A phenylalanine on a loop, with a tryptophan beside it, marks this site on a bacterial glyoxalase/fosfomycin resistance/dioxygenase domain-containing protein. The loop and several nearby strands face a helical minibinder of 92 residues.

Target sequence: MHVQAYLNFNGRCEEALTFYREALGAEVTAMMRFEQSPDAGACDGHVPPGSGHKVMHSALKIGESTVMASDCECQGQPNFQGVSLALSPATPEAAERAFAALAAGGQVHMPLGRTFWSPCFGVVADKFGLSWMISVPA

Starting binder sequence: SATKKDMENAQAVFEIVRENPDDEEIFDKLVRSMYAPQEPGMEAYSEEEMLQHKKALRSLQRKNPKLFFQTLAFGFSQKPSNAGVILRALRS

Predicted structure:
């Protein structure tokens, strides 16, 4: 039994997938746009006109984990209030690369550094407002 | 794994910090404990580095107190026995 996050990027999903491929070495394993859906009813009344190119569904592999993402409502900005993802890079060097890349256009809440629980830990919100806890295992 | 005492100590730390959000002595002790060397011979952060850590954590505490406490809870989940160490520092 597994659980996977499903992230709503509100029209910015393709930008986010590109960003996480570059930042984390993530792999897009599935992609469907609203215009490719056999049932355009998923777009009825909830997707602005001209949004057929937006992402109806996608899957993104990050290391051994998969997250899913879409542009559910295709308008406004993403809202990840109260959500954090914990990323566990194997080495401080990998953590430094991931942290710096995720911080681009975002906000550093806690700079990477040694803490009592991790040789390399930090907290960053990326440019989509998604919060990440980066923690090298002790 | 966390003992019952570790959990009680962590709860006491959270209560002290939550009830004293503007107490600079409590906050300084907390931050210094979070970044303290964990083994003999491990290099301590300089006072300048500690000031930067404290500024970052104070900003986080004020702008997003839930994430601040979640971060501390994450740390205790990784090393539960440190709750007692920090509690003693806060009470000293």

Nothing here is measured in a laboratory: structures and outcomes alike are computed predictions. Each variant makes one replacement in the binder and is compared with the working design, the best so far, which at first is the starting sequence.

Problem. Does the K79F variant, altered in a binder loop, outperform the working design at binding?

Solution. No, it is predicted to underperform. Both lysine and phenylalanine rest against the target's F116 and W117, so the contacts do not explain the loss. A flexible lysine may fit beside these rings more easily than another rigid ring.

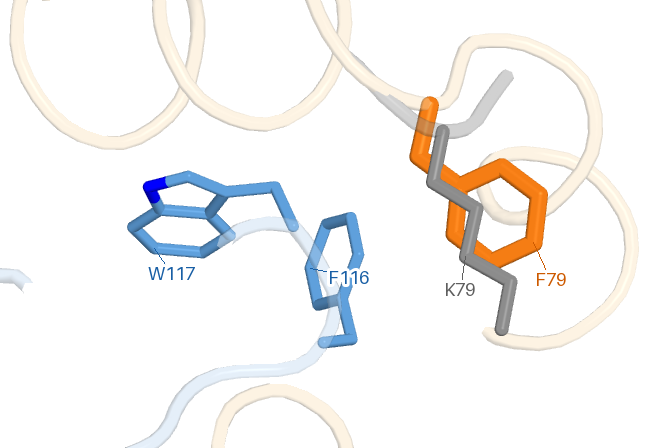
K79F beside target F116 and W117, with the old side chain gray, the new one orange and target residues blue. Each close-up shows one of several predicted models, with close polar atoms joined by dashes; the text follows the consensus of the predictions, so the two can differ.

Problem. How would M42R, in a loop, change the binder's engagement with the target?

Solution. It leaves predicted engagement about the same. Arginine lies along the target's R114 as methionine does. This brings positive charges close together, yet there is no evident net cost, perhaps because the long side chain preserves the packing.

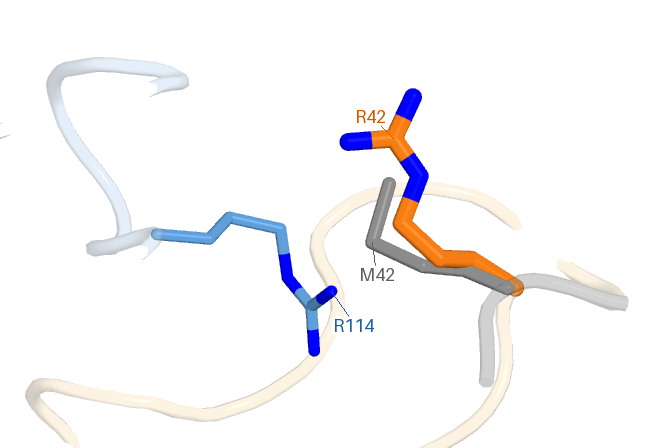
M42R next to target R114.

Problem. Report the expected binding outcome of the loop replacement Y45K relative to the working design.

Solution. Binding is likely impaired in the model. Tyrosine lies against the target's R114 and hydrogen-bonds to its backbone, whereas lysine hardly reaches it. Losing the ring's packing and the bond together probably accounts for the decline.

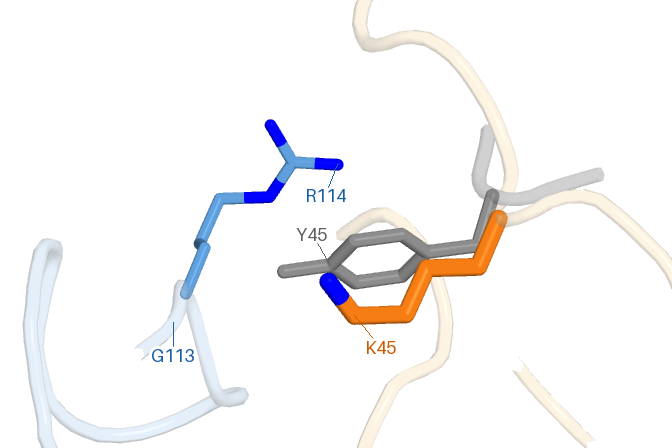
Y45K with target G113 and R114.

Problem. Does the L60F variant, altered in helix 3, outperform the working design?

Solution. Yes, it is predicted to bind better. Leucine meets the target's H109, while phenylalanine also reaches M110 and V123. The broader ring plausibly covers more nonpolar surface on these strands. L60F joins the working design.

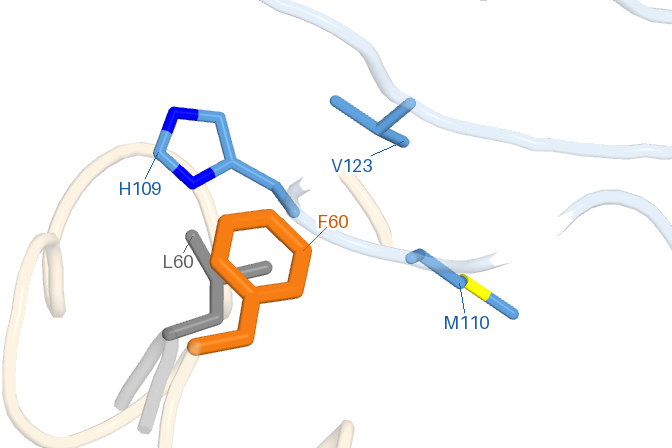
L60F with target H109, M110 and V123.

Problem. How would F74T, in helix 4, change engagement?

Solution. Modelled engagement is essentially unchanged. Phenylalanine sits against the target's W117, F121, M133 and S135, while the small, polar threonine only grazes F121 and M133. The contacts do not explain why so much packing can be spared.

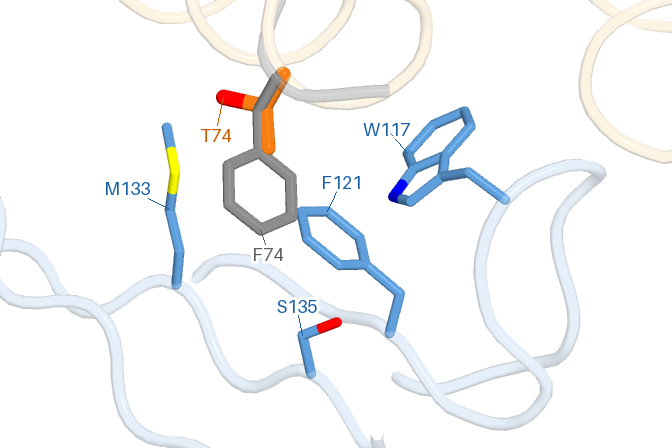
F74T among target W117, F121, M133 and S135.

Problem. Report the expected binding outcome of G75Y, in helix 4.

Solution. Binding is predicted to be severely impaired. Glycine lies just within reach of the target's F116 and W117, and with tyrosine the binder cannot be placed reliably. A bulky ring may not fit there, though no dependable structure shows a clash.

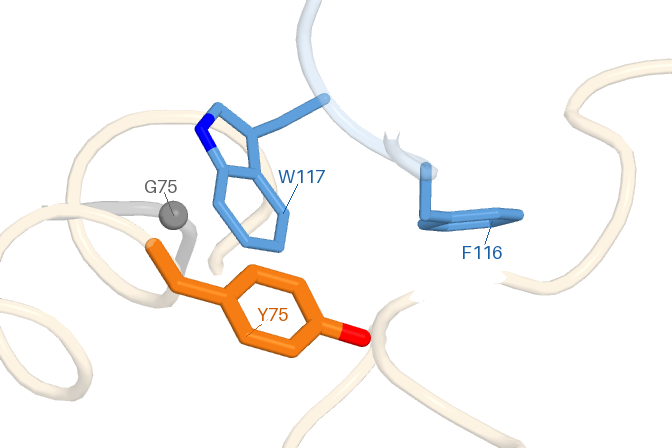
G75Y near target F116 and W117.

Problem. Does G75A, at the same position, outperform the working design?

Solution. No, they are predicted to perform alike. Alanine's methyl group turns a marginal approach into packing against the target's F116 and W117, without evident benefit. Together, the variants at this position suggest room for a methyl group but not a large ring.

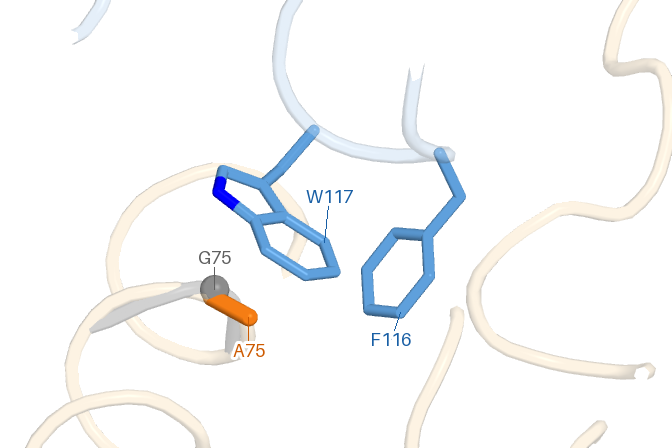
G75A near target F116 and W117.

Problem. How would A56S, in helix 3, change engagement?

Solution. Predicted engagement stays about level. Alanine and serine both rest on the target's P111. Serine is only a little larger, and its hydroxyl appears neither to disturb this contact nor to add anything useful.

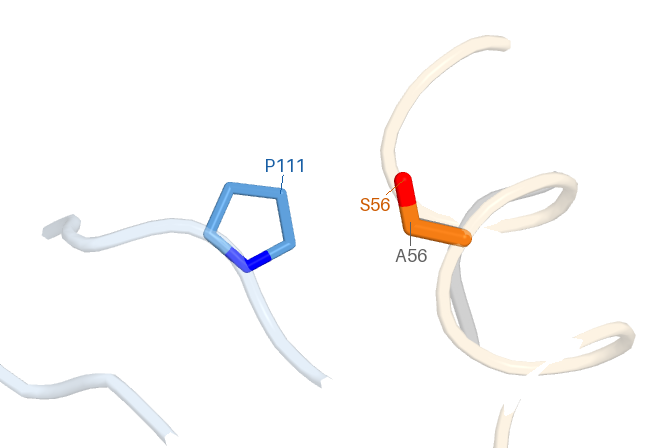
A56S beside target P111.

Problem. Report the expected binding outcome of the loop replacement E43D.

Solution. Binding is expected to be comparable. This residue hydrogen-bonds to the target's R114 through its own backbone, before and after. Aspartate shortens the side chain and keeps its charge, a change that a backbone bond can plausibly tolerate.

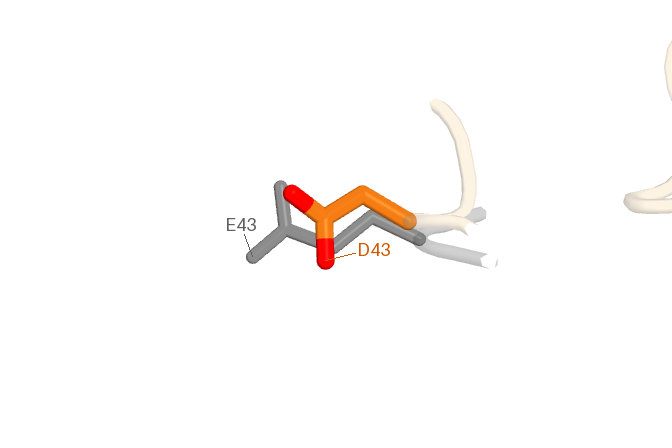
E43D, with no target residue near enough to be drawn.

Problem. Does the F74L variant, altered in helix 4, outperform the working design?

Solution. No, their predicted binding is similar. Leucine stays against the target's F121 but gives up the ring's packing with W117, M133 and S135. As with threonine, the result suggests that a well-connected aromatic residue need not be essential.

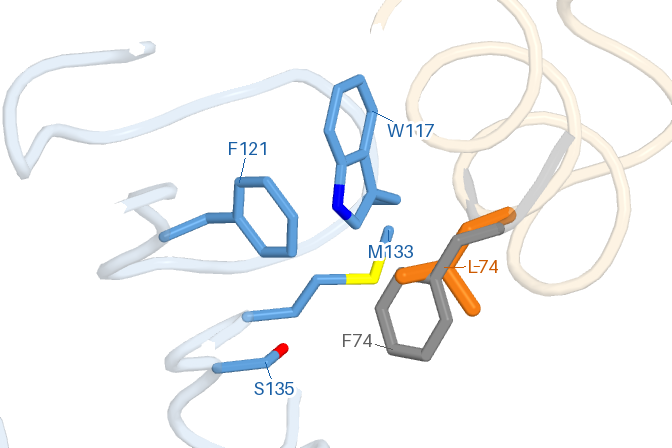
F74L among target W117, F121, M133 and S135.

Problem. How would N82Y, in helix 5, change engagement?

Solution. It makes little difference to modelled engagement. Asparagine already leans on the target's F116, and tyrosine does the same without finding another partner. Offering F116 an aromatic neighbour is apparently not enough for a gain.

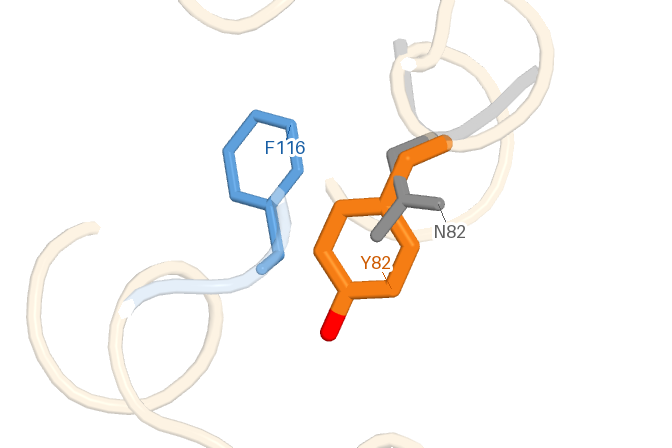
N82Y beside target F116.

Problem. Report the expected binding outcome of F60R, in helix 3.

Solution. Predicted binding falls sharply. Arginine keeps the contact with the target's V123 but loses H109 and M110. Elsewhere, binder Y35 loses its packing against target M110, while binder T71 picks up target M110 and W117. A charged group probably suits this largely nonpolar patch poorly and unsettles the nearby packing.

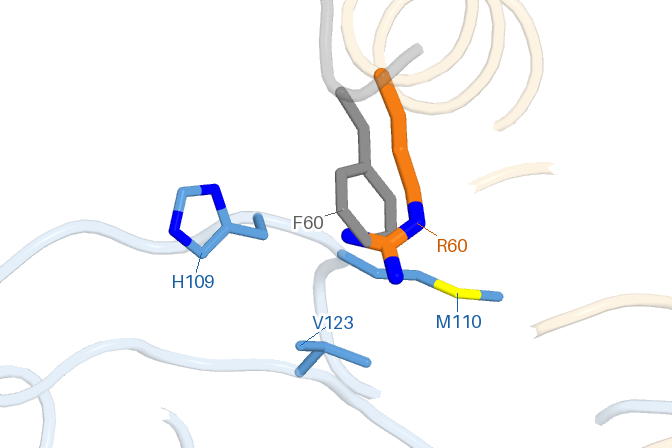
F60R with target H109, M110 and V123.

Problem. Does the Q38L variant, altered in a loop, outperform the working design?

Solution. No, they perform alike in the prediction. Glutamine touches the target's F116, while the nonpolar leucine also meets R114, W117, S118 and P119. Binder T71 gains target V123 as well. Why this wider footprint brings no benefit is unclear from the contacts.

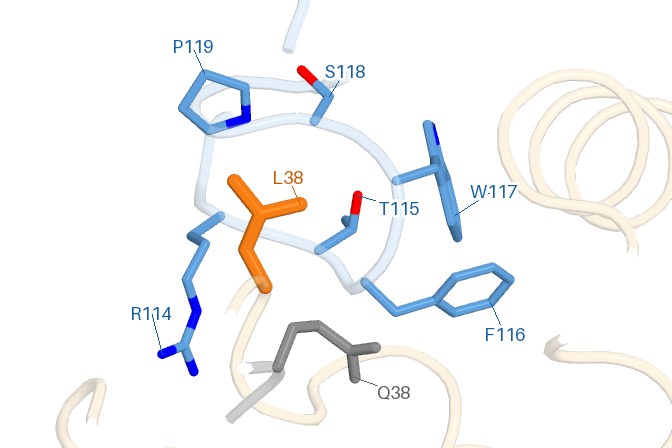
Q38L alongside target residues R114 through P119.

Problem. How would Q70L, in helix 4, change engagement?

Solution. Computed engagement is much the same. Glutamine only brushes the target's M133, whereas leucine settles against it. Leucine and methionine are compatible nonpolar partners, but the added contact may be too small to matter.

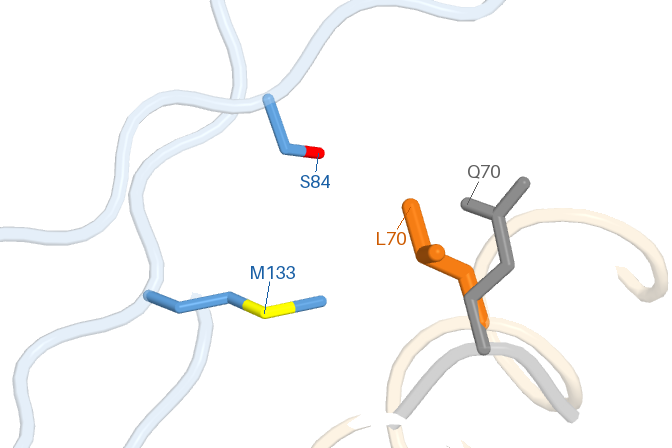
Q70L with target S84 and M133.

Problem. Report the expected binding outcome of H53R, in helix 3.

Solution. Binding is expected to improve. Histidine has no consistent contact with the target, while arginine hydrogen-bonds to the backbone of target P111 and L112. Its length and hydrogen-bond donors probably let it reach carbonyl oxygens that histidine cannot. The gain comes even though binder F74 loses its packing against target M133. H53R joins L60F in the working design.

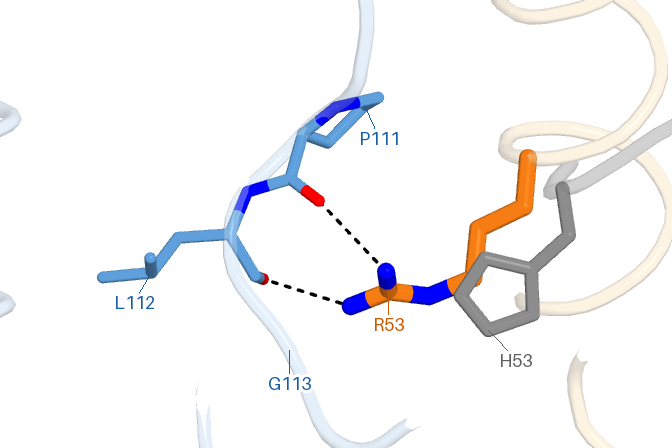
H53R with target P111, L112 and G113.

Problem. Does the A44D variant, altered in a loop, outperform the working design?

Solution. No, they are predicted to bind about equally. Alanine and aspartate both make only glancing contact with the target's R114. Opposite charges can attract, but no salt bridge appears, which may be why nothing is gained.

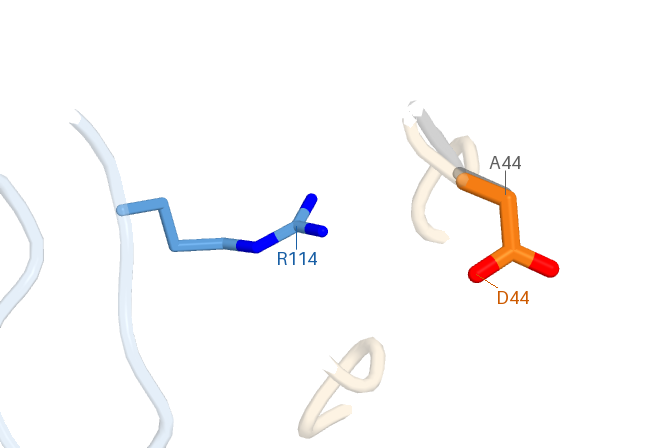
A44D near target R114.

Problem. How would F60L, which restores the starting residue in helix 3, change engagement?

Solution. It weakens predicted engagement. Leucine retains the target's H109 but lets go of M110 and V123. Binder L67 and F74 regain packing against target H109 and M133, respectively, without making up the difference. The ring's reach thus seems to matter with binder R53 present too, and F60 stays.

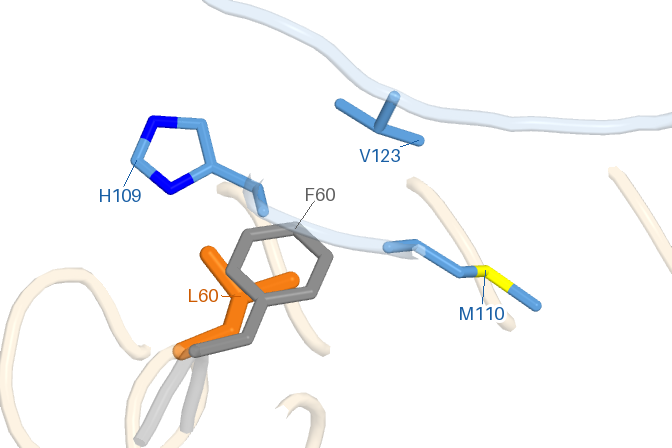
F60L with target H109, M110 and V123.

Problem. Report the expected binding outcome of L67Y, in helix 4.

Solution. Predicted binding is comparable. In the working design, leucine only skims the target's S84, H109, V123, S131 and M133. Tyrosine instead hydrogen-bonds to the backbone of target G82 and V83. These bonds may merely repay the cost of taking polar groups away from water.

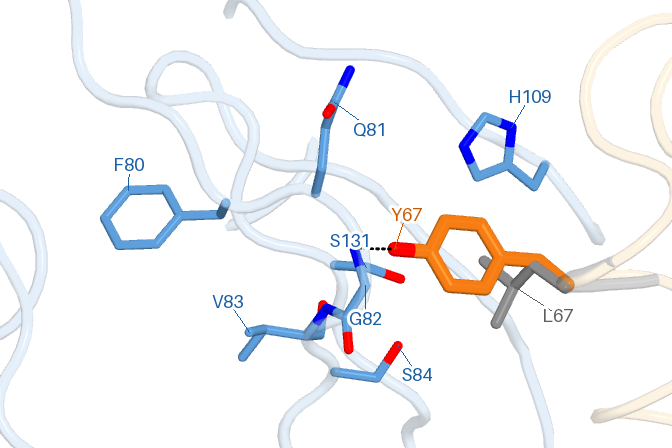
L67Y with target residues including G82, V83, S84, H109 and S131.

Problem. Does the L57Y variant, altered in helix 3, outperform the working design?

Solution. No, it is predicted to bind less well. Leucine sits against the target's M110, while tyrosine makes only faint contact with H109 and M110. The longer, flatter side chain probably cannot fit where leucine does, so L57 stays.

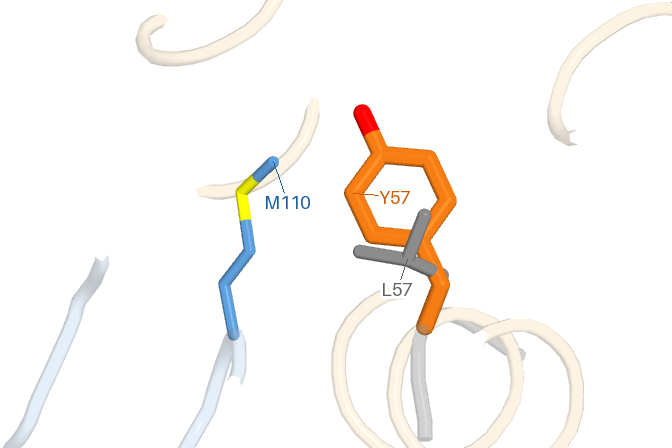
L57Y beside target M110.

The best design overall carries L60F and H53R. It is predicted to bind far better than the starting design, and its interface is modelled with confidence.

Final binder sequence: SATKKDMENAQAVFEIVRENPDDEEIFDKLVRSMYAPQEPGMEAYSEEEMLQRKKALRSFQRKNPKLFFQTLAFGFSQKPSNAGVILRALRS

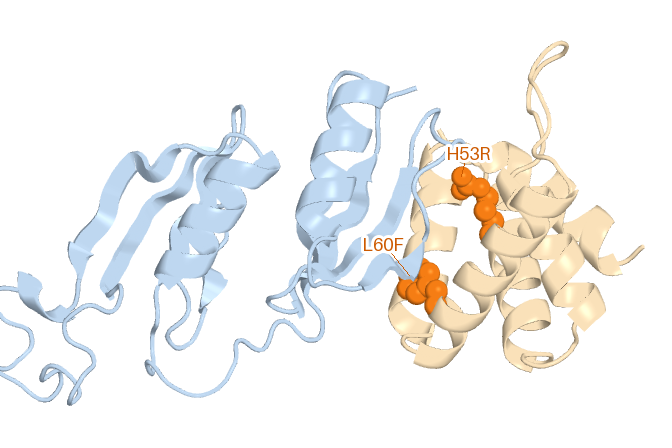
The final complex, with the target pale blue, the binder pale orange and the side chains from H53R and L60F as orange spheres.

The predictions favor a binder that combines nonpolar packing on the target's strands with hydrogen bonds to the backbone of its loop. In helix 3, that means phenylalanine at position 60 to cover target H109, M110 and V123, leucine at 57 against M110, and arginine at 53 to reach the backbone of P111 and L112. Tyrosine at binder position 45 supplies both packing and a backbone bond at target R114. Binder M34, bonded backbone to backbone with target F116, and binder Y35, F76 and I86 also line the interface, though no variant tests them.

Near the target's F116 and W117, the predictions favor glycine or alanine at binder position 75 and lysine over phenylalanine at 79. Binder positions 38, 42, 43, 44, 56, 67, 70, 74 and 82 accept the replacements tried with no clear change, even where contacts are added. The choices to avoid are tyrosine at 57, lysine at 45, phenylalanine at 79, a return to leucine at 60 and, above all, arginine at 60 or a bulky ring at 75.